Biochemist: The target is a bacterial LysR family transcriptional regulator: MARPPVTMADASQHLRPQIRILFGSATTLGPGKARVLETIAETGSISATARELGMSYRRCWMLVDSLNRCFCEPVITTATGGANGGGAALTGFGREIIRRYRDIEVKAAHSVRSDIDALCALMTAPED

The starting minibinder is: MIKEFKSEEELIEYFKKVKGASEEDIKQAIAFLKEDITSELADNFLDNMTEEEFKAFVEFLNNQ

The two are predicted to dock like this:
């Protein structure tokens, strides 16, 4: 039951900025990881999140592990259930990180919208 | 077999020689966490690892 990535599901032909915040030598926070966090909040499980986003369990697990190492506090708690994938949930800190990231996205997109529109007018129509 | 990877070159050579993985898939898996990529190209590579290989791979990424 995975839906396509946001870029694949968007039927309109427009450019959208992707905001990735580089953090030292290690990890970025961008639209992909933000989506993983949001999906965990919805599903309560790494396994279910992986299925919904169309990725392997190991890839989703790596994203979660990376996110928890990236910040000064964990963003996701897991209830270890062993091999069955246990439950997962955002911490209060994790919800704050998502809120801040999405606010940055909105602010950035707003500030450059006319510039993006002008650039899009100079491009051939992308295939989704 | 458990393995610790001391460099990207060592990791690439191991997975090329021992697992037959393409260098492109290996490099995409290494870059995955840094670039916020949701590409499916690495999924088979990750899923074909033994648990020991996966542990070593994750440890390598976390120590970069």
């Amino acid at each position: 039951m995975a839906r396509p990535p946001v870029t694949m599901a968007d039927a309109s032909q427009h450019l959208r900025p992707q905001i990735r915040i580089l953090f030292g030598s290690a990890t970025t926070l961008g639209p992909g990881k933000a989506r993983v966090l949001e999906t965990i909040a919805e599903t309560g499980s790494i396994s279910a999140t992986a299925r919904e986003l169309g990725m392997s369990y190991r890839r989703c697990w790596m994203l979660v592990d990376s996110l928890n190492r990236c910040f000064c506090e964990p963003v996701i708690t897991t209830a270890t259930g062993g091999a069955n994938g246990g439950g997962a949930a955002l911490t209060g800190f994790g919800r704050e990180i998502i809120r801040r990231y999405r606010d940055i996205e909105v602010k950035a997109a707003h500030s450059v919208r006319s510039d993006i529109d002008a650039l899009c007018a100079l491009m051939t129509a992308p295939e989704d | 077999m458990i393995k610790e990877f001391k460099s990207e070159e060592e990791l690439i050579e191991y997975f090329k020689k021992v697992k037959g993985a393409s260098e492109e898939d290996i490099k995409q898996a290494i870059a995955f966490l840094k670039e916020d990529i949701t590409s499916e190209l690495a999924d088979n590579f990750l899923d074909n690892m033994t648990e020991e290989e996966f542990k070593a791979f994750v440890e390598f990424l976390n120590n970069q």

Structural biologist: All the structures and binding effects we discuss are computed, not measured.

Biochemist: What do Phe32Trp and Asp36His do to the binder?

Structural biologist: Predicted affinity decreases, and the model finds no convincing pose. In the starting design, Phe32 rests against the target's Arg59, Met62 and Leu63, while loop residue Asp36 hydrogen-bonds to the backbone of target Gly32 and Lys33. Larger rings may fit poorly at either site.

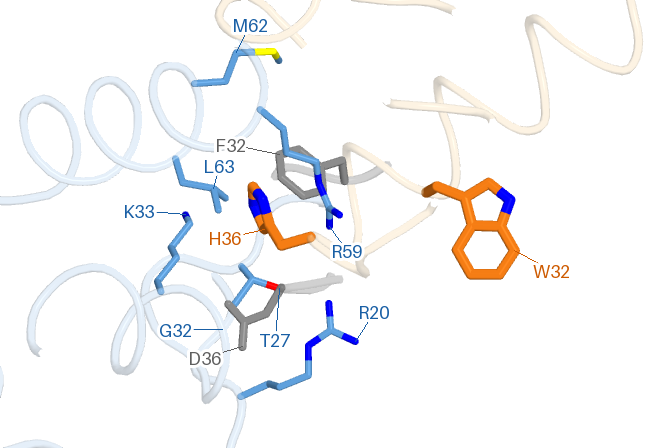
Phe32Trp and Asp36His near target Gly32, Lys33, Arg59 and Met62, with old side chains gray, new ones orange and target residues blue. Throughout, dashed lines are the polar contacts of just the one model drawn; the text follows the consensus of the predictions, so the two can differ.

Biochemist: How about Asp43Lys, Asp47Glu and Phe57Tyr?

Structural biologist: This mutant is far less likely to bind, by the model, and cannot be placed reliably. Asp43, in the binder's third helix, forms a salt bridge with target Arg59, so lysine there could turn attraction into repulsion. The other replacements may contribute too.

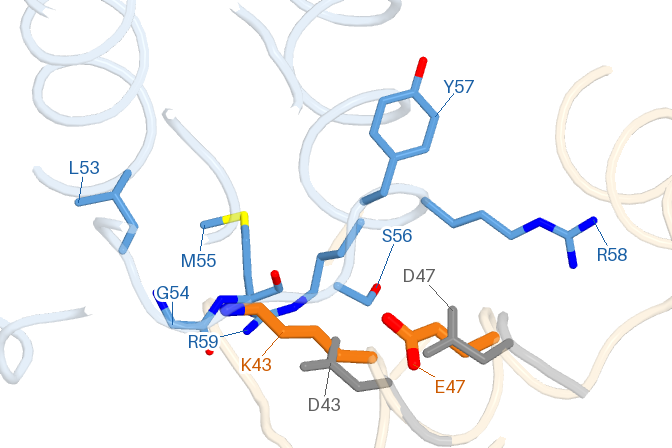
Asp43Lys and Asp47Glu, overlaid on the earlier pose, near target Ser56, Arg58 and Arg59.

Biochemist: And Phe32Leu with Asn62Arg?

Structural biologist: The modelled interaction gets stronger. In the binder's fourth helix, Arg62 turns a hydrogen bond with target Asp65 into a salt bridge, though it lies near the positive Arg69. Leu32 makes little contact, and neighboring Leu33 shifts from target Met62, Leu63 and Ser66 onto Arg59. Either replacement could be responsible, and both carry forward.

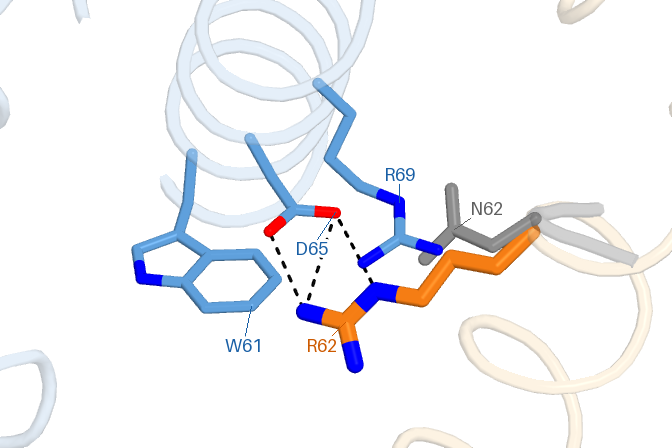
Asn62Arg beside target Trp61, Asp65 and Arg69.

Biochemist: What happens when Met1Glu and Ile37Val are added?

Structural biologist: Predicted affinity increases, so this becomes the best design so far. The contacts don't say why: binder position 1 has no lasting contact either way, and loop residue Val37 keeps isoleucine's backbone hydrogen bond to target Arg59.

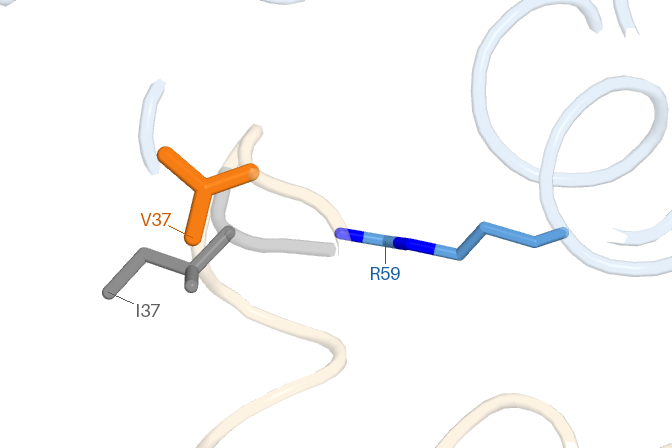
Ile37Val beside target Arg59.

Biochemist: What about Glu35Arg and Arg62Lys?

Structural biologist: They are expected to hurt badly. Glu35, in the binder's second helix, pairs with target Arg20, and arginine puts a like charge there instead. Lys62 keeps the salt bridge to target Asp65, so repulsion at position 35 is the more visible suspect.

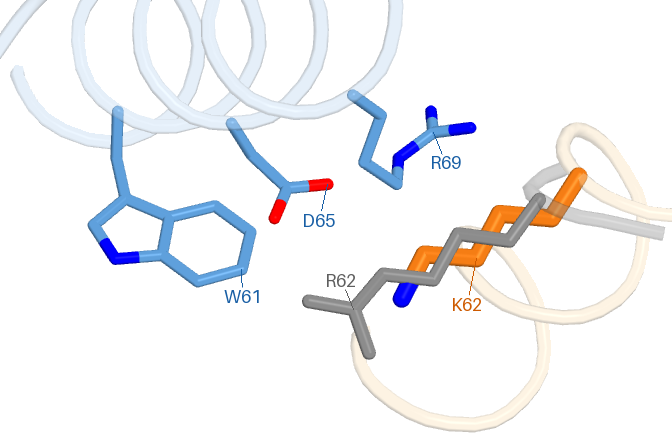
Arg62Lys near target Asp65 and Arg69.

Biochemist: How does the binder take Leu46Phe and Met49Phe?

Structural biologist: The modelled interaction gets much weaker, with no dependable pose. Leu46 lies against target Arg58, Arg59 and Met62, and both it and Met49 hydrogen-bond to Arg58 through their backbones. Rigid rings may crowd this patch and displace those backbones.

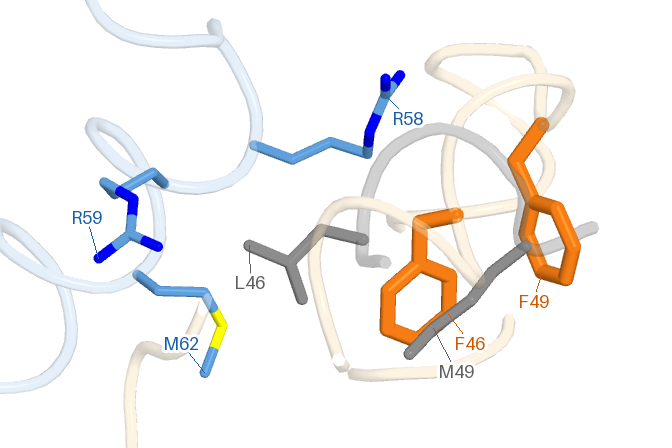
Leu46Phe and Met49Phe near target Arg58, Arg59 and Met62.

Biochemist: And Glu35Tyr with Thr38Leu?

Structural biologist: Predicted affinity drops sharply. Tyr35 trades the salt bridge to target Arg20 for a backbone hydrogen bond, and its bond to Arg59 disappears. In the adjoining loop, Leu38 gives up threonine's contact with target Met55 and only grazes Arg59. The added bulk may unsettle this stretch.

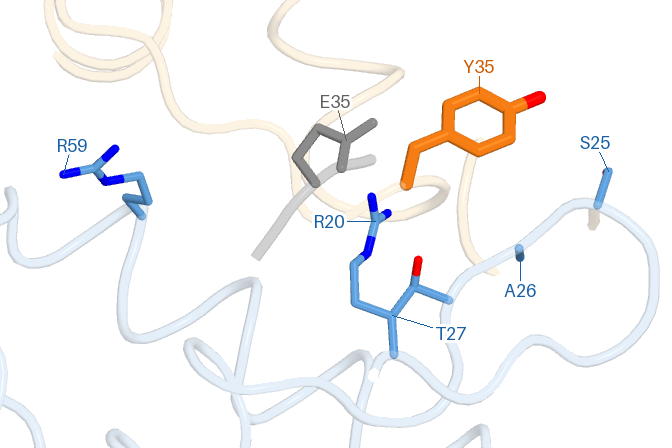
Glu35Tyr near target Arg20, Thr27 and Arg59.

Biochemist: What comes of Asp43Glu and Phe57Tyr?

Structural biologist: By the model, this mutant is much less likely to bind. Glu43 keeps aspartate's hydrogen bond to the backbone of target Ser56 and also reaches Met55 and Arg59, while Tyr57 still rests on target Met62. These contacts don't explain the loss, and they show that touching more of the target need not help.

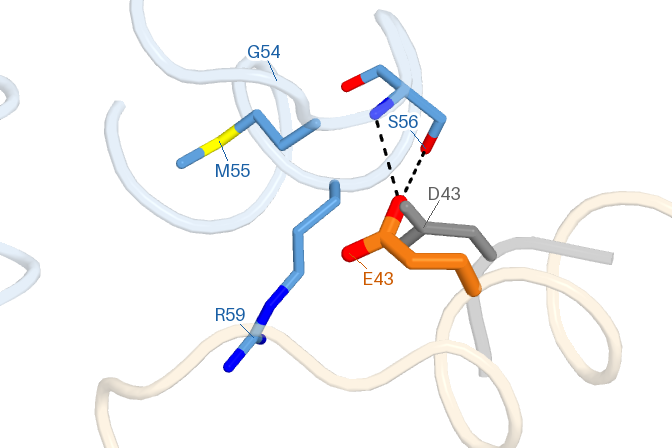
Asp43Glu near target Met55, Ser56 and Arg59.

Biochemist: What about Val37Ile and Arg62Leu?

Structural biologist: The modelled interaction weakens. Ile37 keeps its backbone bond to target Arg59. Leu62 lies against target Asp65, Ser66 and Arg69 but cannot form a salt bridge, so it probably suits this polar patch less well. Undoing the valine replacement may also cost something.

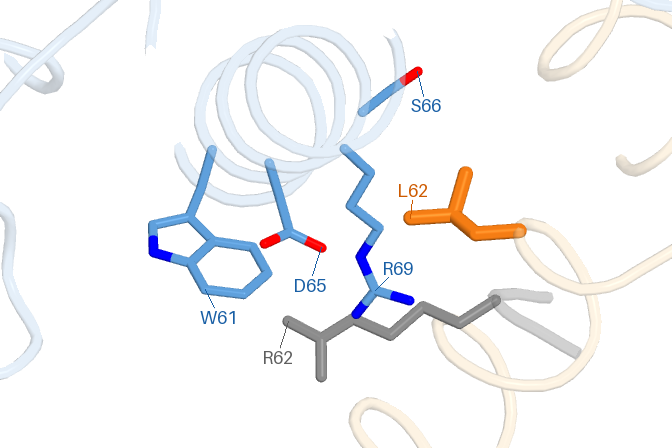
Arg62Leu near target Asp65, Ser66 and Arg69.

Biochemist: How do Ile12Val, Glu35Ala and Leu61Tyr fare?

Structural biologist: Together they are expected to help, and all join the best design so far. Tyr61 settles against target Met62, which leucine hardly reached. Ala35 loses the salt bridge but bonds through its backbone to target Arg20 and Thr27, and the binder's Asp36 now pairs with Arg59. Position 12 stays off the interface. The credit can't be divided, but the charge at 35 appears dispensable, and a small side chain may let the backbone approach.

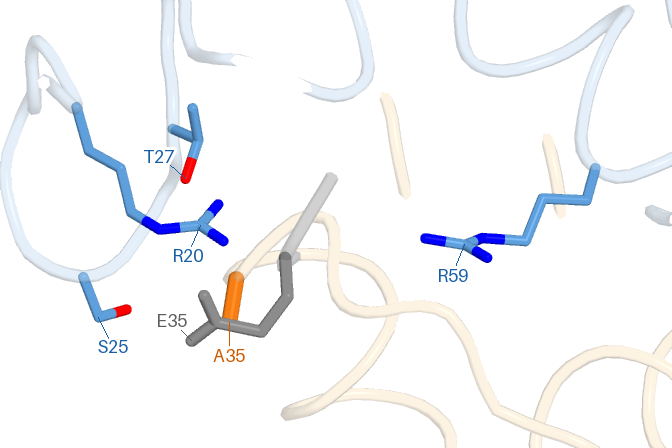
Glu35Ala near target Arg20, Thr27 and Arg59.

Biochemist: What do Leu46Glu and Phe54Tyr do?

Structural biologist: Predicted affinity falls steeply, and the pose becomes uncertain. Both original residues lie against target Arg58 and Met62, with Phe54 also touching Trp61. Burying a carboxylate or hydroxyl there probably costs too much, even near arginines, whose long stems offer nonpolar surface.

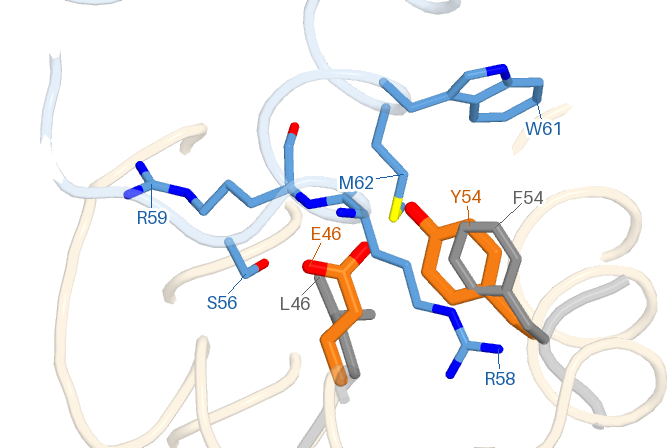
Leu46Glu and Phe54Tyr, overlaid on the earlier pose, near target Arg58, Trp61 and Met62.

Biochemist: And Lys34Ser with Phe54Gln?

Structural biologist: They are expected to hurt greatly, and no trustworthy pose emerges. Lys34 lies on target Ala26 and makes a backbone-to-backbone hydrogen bond with Thr27, in a strand. Serine could keep that bond but offers less surface, while Gln54 puts a polar amide where a ring covered target Trp61 and Met62.

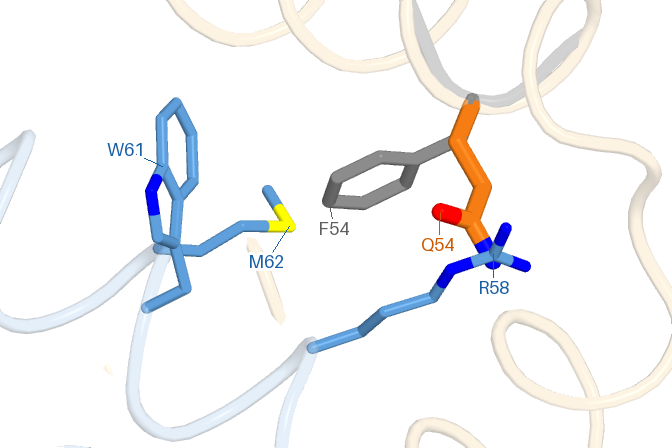
Phe54Gln, overlaid on the earlier pose, near target Arg58, Trp61 and Met62.

Biochemist: What about Asp36Glu and Arg62Lys?

Structural biologist: The model finds binding far less likely and gives no firm pose. Asp36 sits against target Thr27 and Gly32, bonding to the Lys33 backbone and pairing with Arg59, so a longer side chain may overshoot. But Lys62 appears in an earlier large decline too, and could share the blame.

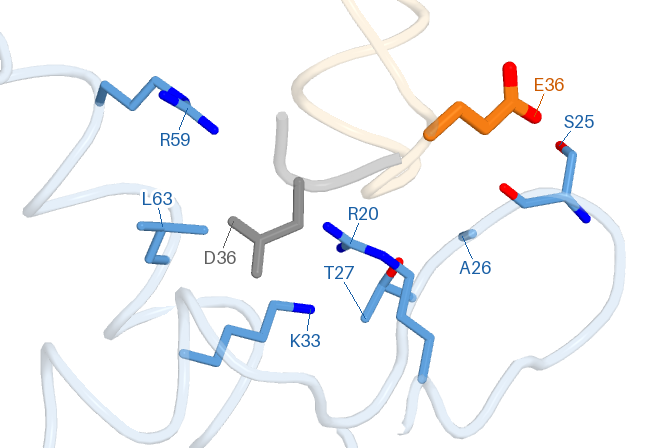
Asp36Glu, overlaid on the earlier pose, near target Thr27, Lys33 and Arg59.

Biochemist: What follows from Ala35Val, Asp47Glu and Tyr61Ala?

Structural biologist: The modelled interaction gets far weaker. Val35 loses the backbone bonds to target Arg20 and Thr27, Ala61 no longer reaches Met62, and Glu47 trades a hydrogen bond with Ser56 for one to the Arg58 backbone. The binder's Asp36 and Val37 also let go of Arg59, suggesting that the loop shifts.

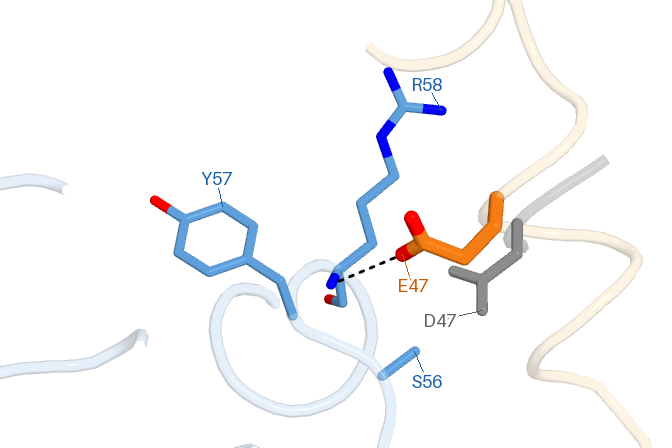
Asp47Glu near target Ser56, Tyr57 and Arg58.

Biochemist: And Lys34Met, Glu51Arg and Arg62Asn?

Structural biologist: Predicted affinity decreases. Met34 preserves lysine's contacts, but Arg51 loses the salt bridge with target Arg58, and Asn62 offers only hydrogen bonds to Asp65 and Ser66. The lost charge pairs plausibly outweigh a new one between binder Glu59 and target Arg69.

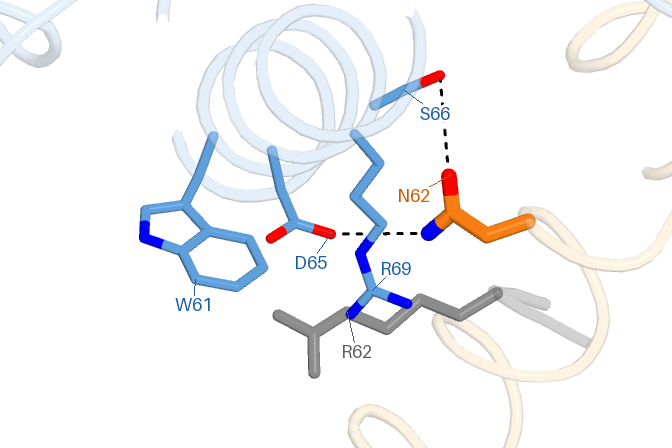
Arg62Asn near target Asp65, Ser66 and Arg69.

Biochemist: What is the effect of Glu51Asp and Phe54Met?

Structural biologist: This mutant is much less likely to bind, by the model. Asp51 still pairs with target Arg58, and Met54 still touches Arg58 and Met62, but contact with Trp61 is gone. That points to the missing ring, although the shorter acid may matter too.

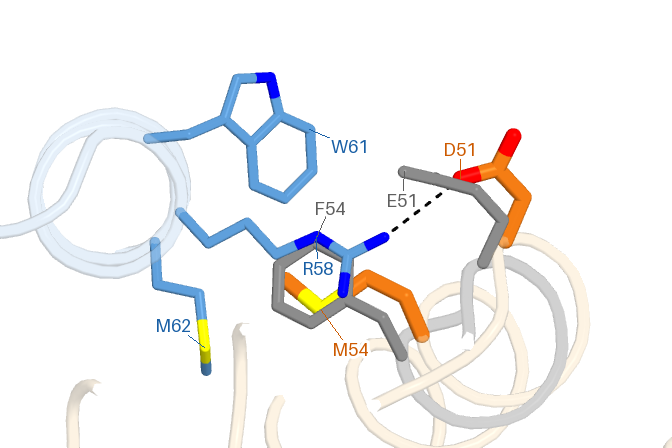
Phe54Met and Glu51Asp near target Arg58, Trp61 and Met62.

Biochemist: Which design is best overall?

Structural biologist: The one carrying Met1Glu, Ile12Val, Phe32Leu, Glu35Ala, Ile37Val, Leu61Tyr and Asn62Arg. It has a confidently modelled interface and is predicted to bind far better than the start. Its sequence is: EIKEFKSEEELVEYFKKVKGASEEDIKQAIALLKADVTSELADNFLDNMTEEEFKAFVEFYRNQ

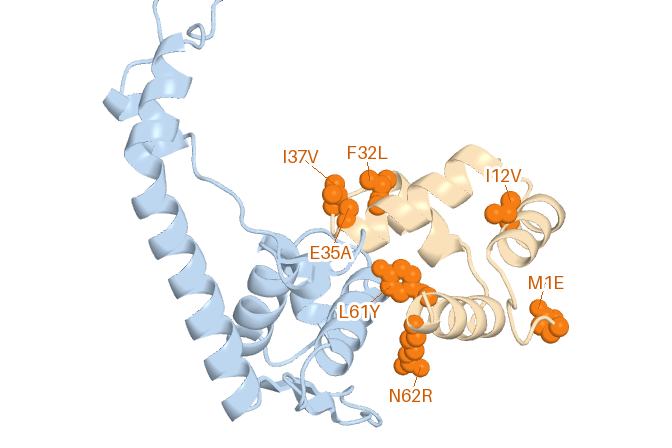
The final complex, with the target pale blue, the binder pale orange and side chains that differ from the start as orange spheres.

Biochemist: So what does this target want from a binder?

Structural biologist: The predictions favor nonpolar cover for the target's Trp61, Met62 and the stems of Arg58 and Arg59, supplied by the binder's Leu46, Phe54, Phe57, Val58 and Tyr61. Around it they favor complementary charges: Asp36 for target Arg59, Glu51 for Arg58 and Arg62 for Asp65, with Asp43 and Asp47 hydrogen-bonding at target Ser56. Small residues at binder positions 35 and 37 seem to suit a stretch that grips through its backbone.

They disfavor positive charge facing the target's Arg20, Arg58 or Arg59, bulk at binder position 35, polar or larger groups at 46, longer acids at 36, 43 and 47, and giving up Phe54 or Arg62. Every mutant combines replacements, so each of these preferences remains an inference.